Mutating a minibinder against a CGNR zinc finger protein

The target is a CGNR zinc finger domain-containing protein from Actinomycetes: MLALVPVVNALDPWITQGAEPGVAPGALERLRALLNTDNRFHGVDTLAEAPAPLRALRDALRAFVVDGDPAALDDEAARRRVVLRVGPDGPRLTPADEDDDLARLLVVVLDEHREGRLQRLKACANPACQWVYYDASRNRSGRWCSMGECGDVMKARAYRARART

The starting binder has 79 residues: GISWHDKHYIRVVVKQVLREYIKENGIKNPKELLSEETLEKLVDFLMEKLKKLLSKGVKMKDIEKLIRKYIKEFVKQNQ

Computed backbone of the complex, before any changes:
């Protein structure tokens, strides 16, 4: 058995998995956590001290997932080599270089897209938020990081104001 | 105002500082200090301590320095 390449584990110093709202299933959660290192609400980049290629891949992935713009991600993919391997579970793409963490991350992106899960990552439609969340709704119709968070902010404030009178 | 964004960022800083503190000080029970329970308690403590500053819109960079101070105080008191 090949040792697990730590591209997933190499993200651990930089990312926070399980951050509500909008936690994604499985390997997709690590991609969501990576995207949220570009914290648009606070204007802070928590990958600022990470290797530049990781930041570049994050930014390219965001452009694809959020804006539907594949160009930068295609450029990142073109720099990496993947190969077809056939195992007991059938054919799959793998990094040609087992130590290429960014190629491994790209394979995760491919697999999650093929499974229809990547398409459920969205940025919150509130411009002041832009948090990347997993849209679990049946029709992929979510617009907000959570149903009651950004859409209901004024509603909750109006309720609290009335409660004080 | 205070938001879940503030809590998330504070959680990121807490994890970074705890890892640094453990390395620097040879903490004898590092698994307990890094437990999810301890992490959430520390984050909740910091959210309450910083509530006034966060509501005034203090920059997260300036709050990070204060967070580092409070984490070290918290860990000291619970050793």
């Amino acid at each position: 058995m090949l040792a697990l390449v730590p591209v997933v584990n190499a993200l651990d110093p930089w990312i926070t998995q399980g951050a509500e709202p909008g936690v994604a299933p499985g390997a997709l959660e690590r991609l969501r956590a990576l995207l949220n290192t570009d914290n648009r609400f606070h204007g802070v980049d928590t990958l600022a001290e990470a290797p530049a290629p990781l930041r570049a891949l994050r930014d390219a992935l965001r452009a694809f997932v959020v804006d539907g713009d594949p160009a930068a991600l295609d450029d990142e993919a073109a720099r990496r080599r993947v190969v077809l391997r056939v195992g007991p579970d059938g054919p799959r793409l793998t990094p040609a270089d087992e130590d290429d963490d960014l190629a491994r991350l790209l394979v995760v992106v491919l697999d999650e897209h093929r499974e229809g899960r990547l398409q459920r990552l969205k940025a919150c439609a509130n411009p002041a938020c832009q948090w990347v969340y997993y849209d679990a709704s049946r029709n992929r119709s979510g617009r907000w990081c959570s149903m009651g968070e950004c859409g209901d902010v004024m509603k909750a404030r109006a309720y609290r104001a009335r409660a004080r009178t | 105002g205070i938001s879940w964004h503030d809590k998330h960022y504070i959680r990121v800083v807490v994890k970074q500082v705890l890892r640094e503190y453990i390395k620097e000080n040879g903490i004898k029970n590092p698994k307990e200090l890094l437990s999810e329970e301890t992490l959430e308690k520390l984050v909740d403590f910091l959210m309450e301590k910083l509530k006034k500053l966060l509501s005034k819109g203090v920059k997260m960079k300036d709050i990070e320095k204060l967070i580092r101070k409070y984490i070290k105080e918290f860990v000291k008191q619970n050793q």

The site is mostly loops and draws on three parts of the target: D12 to P21, N39 to E49, and a group including C129, W131, C145 and E149. The binder meets it mainly with helix 1, plus a contact from helix 4. All structures and binding outcomes here are computed predictions, and none has been measured. Each design is built on the best so far, the incumbent, and compared with it.

1. W4H+H8L changes two helix 1 residues. W4 lies against target P21, W131 and C145 and hydrogen-bonds to E149, while H8 touches target T16 and W131. The prediction suggests much poorer binding, and the binder cannot be placed reliably. Losing the broad tryptophan ring may be costly, but either mutation could be responsible.

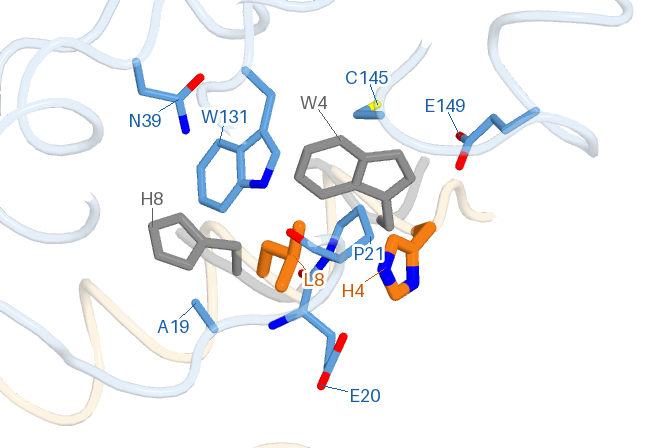
W4H+H8L near target P21, W131 and E149, with old side chains gray, new ones orange and target residues blue. Here and below, any dashes link polar atoms that lie close in one sampled model; a bond that most other predictions lack is treated as absent in the text.

2. H5N+R19K is also in helix 1. H5 rests on target F41 and W131, with a backbone hydrogen bond to H42, and R19 grazes target D12 and P13. So mutated, the binder is expected to bind far less strongly. No dependable pose emerges. Asparagine may be too short to cover the aromatic pair, though R19K's share is unknown.

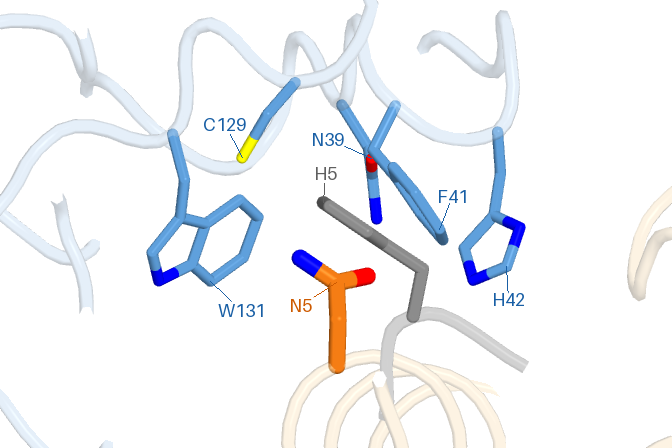
H5N beside target F41, H42 and W131.

3. Y9D+K15R replaces Y9, which sits against target H42, V44 and T46, and K15, which only brushes target I15 and T16. Predicted binding falls far short of the incumbent's, and the placement is uncertain. The likelier culprit is Y9D, which puts a short, charged side chain where a ring covered partly nonpolar surface.

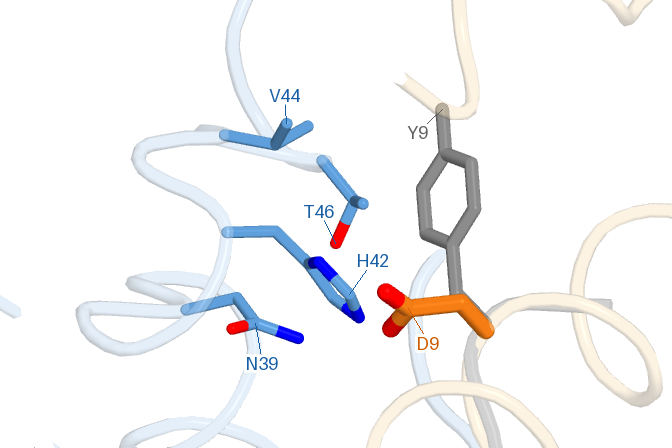
Y9D, laid onto the earlier design's pose, with target H42, V44 and T46.

4. W4I+Y9L+M60H swaps the rings facing target P21 and V44 for branched aliphatic side chains, and replaces helix 4's M60, which touches target H42. The modelled binder now binds less readily, without a trustworthy pose. Hydrophobicity alone may not substitute for the rings' shape, but the three effects cannot be separated.

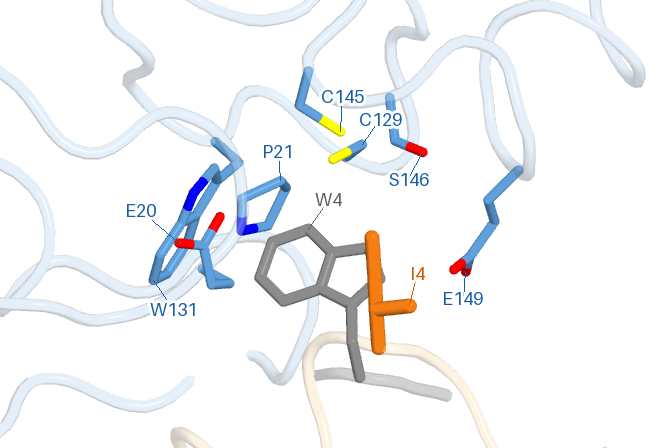
W4I among target P21, W131, C145 and E149.

5. W4F+H5L changes the neighbouring residues that both touch target W131. Against the incumbent, predicted binding is much weaker. With no convincing complex to inspect, the cause is open. Phenylalanine stays aromatic but lacks the indole NH that can donate a hydrogen bond, and leucine removes polarity at position 5.

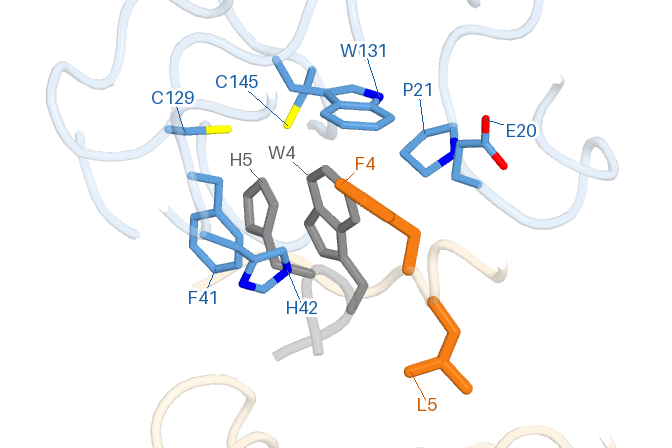
W4F+H5L near target P21, F41 and W131.

6. Y9F removes only the hydroxyl from the ring facing target H42, V44 and T46. With this mutation, the complex is predicted to be more stable. F9 keeps H42 and V44 but leaves T46, and binder K15 settles against target T16. The tyrosine showed no hydrogen bond to the target, so its hydroxyl may have been shielded from water for no return. This design becomes the incumbent.

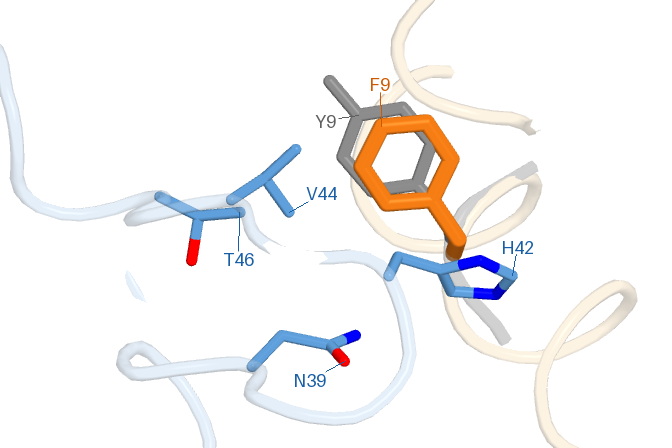
Y9F with target N39, H42, V44 and T46.

7. H5K+M60W+E64Y spans helices 1 and 4. In the incumbent, H5 touches target F41 and C129 and bonds through its backbone to H42, M60 touches H42, and E64 has no steady partner. The model suggests better binding. K5 stretches along target F41, C129, W131 and C145 and forms a salt bridge with E149. W60 stays on H42, and Y64 covers V44 and T46. The pose shifts: binder S3 and D6 gain hydrogen bonds to target E149 and H42 respectively, while binder H8 and R11 leave target T16. Charge pairing and extra aromatic surface could both help. All three mutations carry forward.

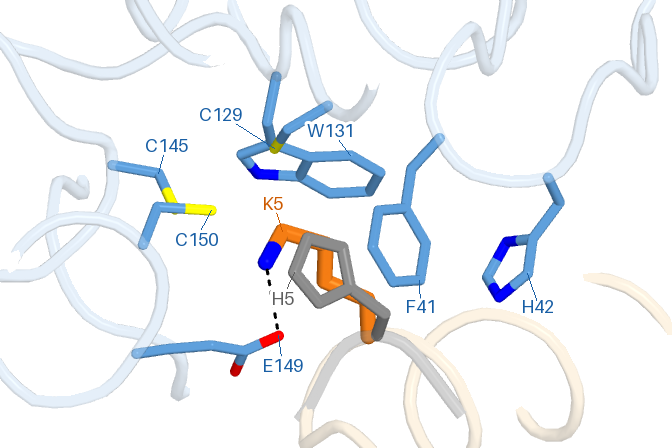
H5K with target F41, C129, W131 and E149.

8. K23A+L39I alters residues in helices 1 and 3 that have no steady contact with the target. With these mutations, the binder is expected to bind more strongly. Neither new residue reaches the target, and binder K15 loses its contact with target I15, so the interface does not explain the gain. Both mutations are kept.

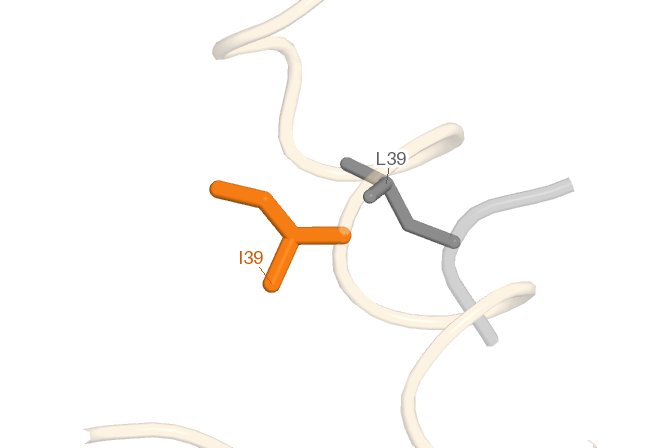
L39I, with no target residue close enough to draw.

9. R11E+V12T+Y64R replaces R11, which grazes target E20, V12, which rests on target P13 and W14, and Y64, which covers V44 and T46. The variant's predicted binding underperforms the incumbent's. In a shifted pose, E11 touches target T16, and T12 hydrogen-bonds to T16 and meets T46. However, R64 finds no steady partner, binder W60 leaves H42, and binder K5 leaves W131. New hydrogen bonds apparently do not repay the lost packing.

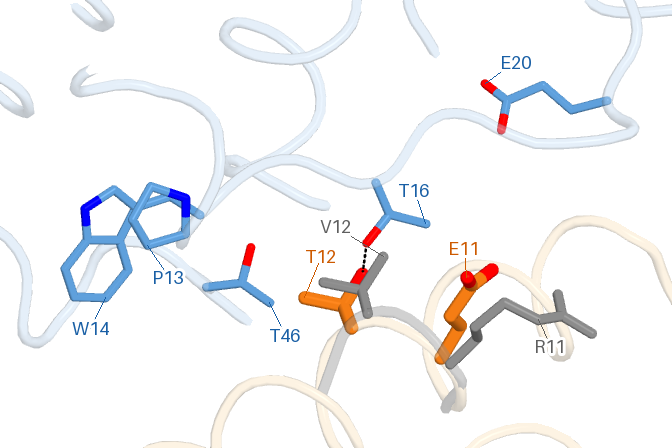
V12T and R11E near target P13, W14, T16 and E20.

10. F9M+K61L replaces F9, now against target W14, H42, V44 and T46, and helix 4's K61, which skims G43 and V44. The modelled binder binds about as before. M9 holds W14 and H42 and reaches W131, while L61 makes no steady contact. Binder R11 gains a salt bridge with target E20, but Y64 loses V44 and T46, and binder Q16 loses its hydrogen bond to T46. The gains and losses may cancel, and the incumbent stays.

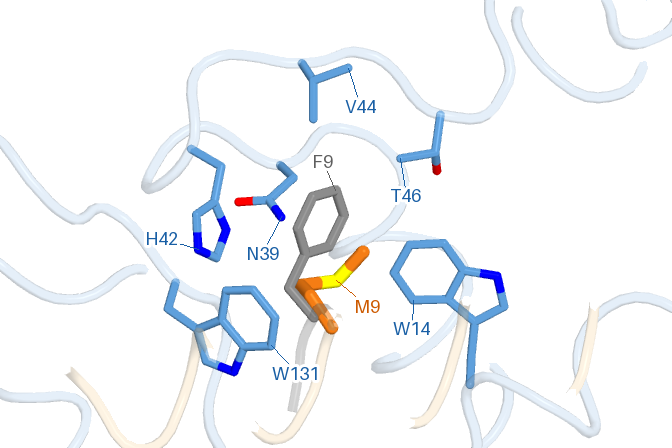
F9M with target W14, H42, V44 and W131.

11. H8E replaces a histidine that now hydrogen-bonds to target E20 and lies against E20 and W131. Compared with the incumbent, predicted binding is roughly equivalent. E8 keeps both packing partners and hydrogen-bonds to the backbone of target A19, but brings its negative charge close to target E20. The new bond may offset the repulsion. H8E is not kept.

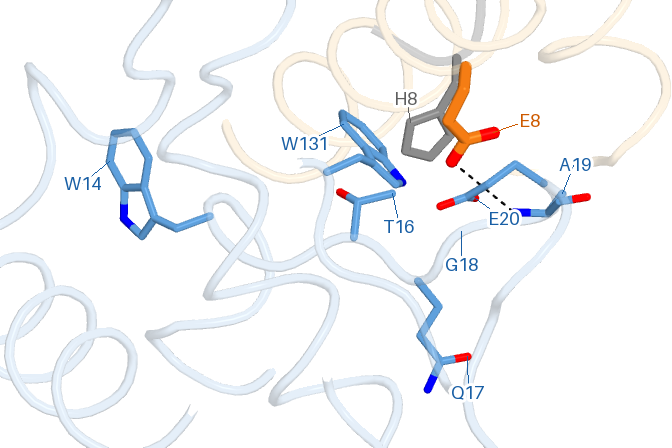
H8E beside target A19, E20 and W131.

12. Y64F removes the hydroxyl from the helix 4 ring on target V44 and T46. Given this mutation, the complex is predicted to be less stable. F64 touches the same residues, and binder K5 even picks up C145, so the contacts do not explain the loss. The swap favored at position 9 does not transfer to position 64.

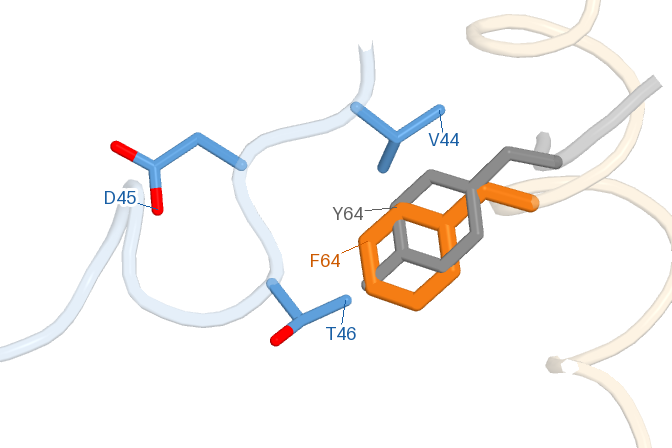
Y64F with target V44, D45 and T46.

13. F9I puts a beta-branched side chain in place of the ring on target W14, H42, V44 and T46. The calculation suggests far poorer binding. I9 keeps the latter three but misses W14. Binder K5 also loses W131, and H8 loses its hydrogen bond to target E20. Isoleucine may lack the reach of phenylalanine or methionine, both of which touched W14.

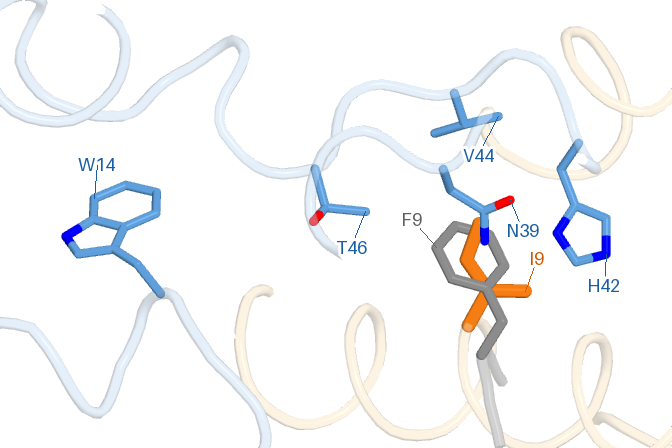
F9I near target W14, H42, V44 and T46.

14. H8M+E20Q replaces H8, which contacts target E20 and W131, and the binder's own E20, a helix 1 residue with no steady partner. With this pair, the binder is expected to bind more strongly. M8 lies on target A19 and W131, Q20 meets target P13 and W14, and F9 adds N39, although W4 loses target E20 and W131. Methionine plausibly suits this nonpolar patch, and removing a negative charge may help near an acidic site. Neither mutation is tested alone, and both carry forward.

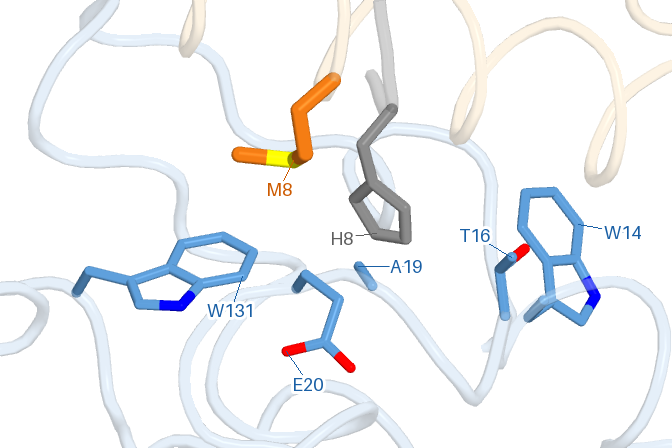
H8M with target A19, E20 and W131.

15. W4K+M8E replaces W4, which touches target P21 and hydrogen-bonds to E149, and M8, which rests on target A19 and W131. In the prediction, this variant's binding trails the incumbent's. K4 retains only a backbone hydrogen bond to E149. E8 bonds to the backbone of target A19 and touches M147, but leaves W131 and crowds the like-charged target E20. Glutamate was tolerated in design 11, which casts suspicion on W4K, though losing methionine could also matter.

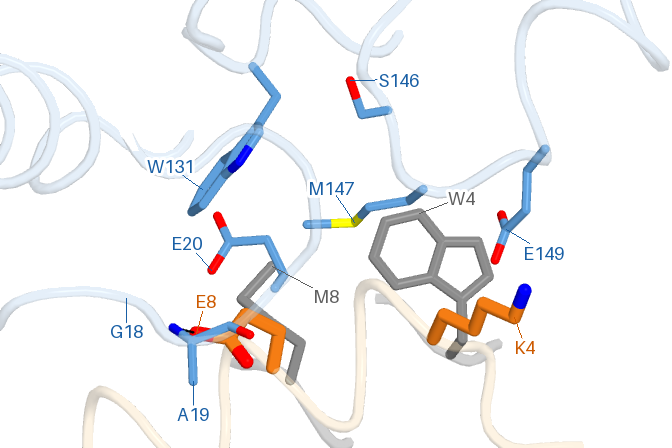
W4K+M8E near target A19, E20, M147 and E149.

The best design overall is design 14, which carries H5K+H8M+Y9F+E20Q+K23A+L39I+M60W+E64Y. It has a confidently modelled interface and is predicted to bind far better than the start. Its sequence is: GISWKDKMFIRVVVKQVLRQYIAENGIKNPKELLSEETIEKLVDFLMEKLKKLLSKGVKWKDIYKLIRKYIKEFVKQNQ

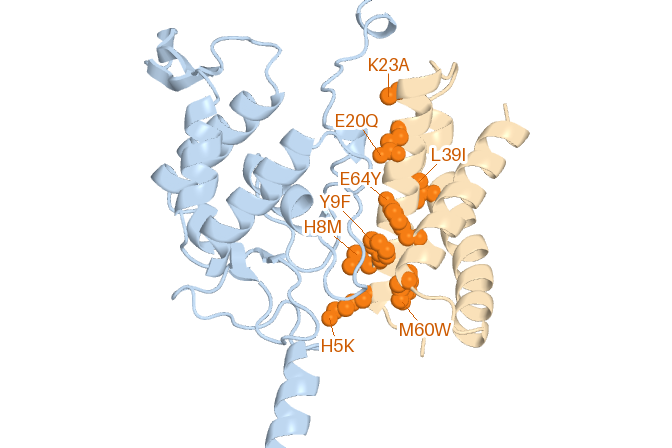
The final complex, with the target pale blue, the binder pale orange and the side chains that differ from the start as orange spheres.

Against this target, the predictions favor large side chains along helix 1, supported by aromatic rings on helix 4. Position 9 gives the clearest evidence: phenylalanine on target N39, H42, V44 and T46 beats both tyrosine and isoleucine. Position 64, on V44 and T46, prefers tyrosine to phenylalanine. W4, on target P21 and E149, looks worth keeping, since every design replacing it fared worse, though always alongside other mutations.

Combined mutations lend support to a long lysine at 5 on target F41 and C129, methionine at 8 on A19 and W131, neutral glutamine at 20 on P13 and W14, and tryptophan at 60 on H42. K5's salt bridge is not a steady feature of the final model, but hydrogen bonds from binder D6 to target H42 and from binder Q16 to the T46 backbone are. The predictions argue against short or branched side chains at 9, and against trading packing at 4, 12 or 64 for polar groups.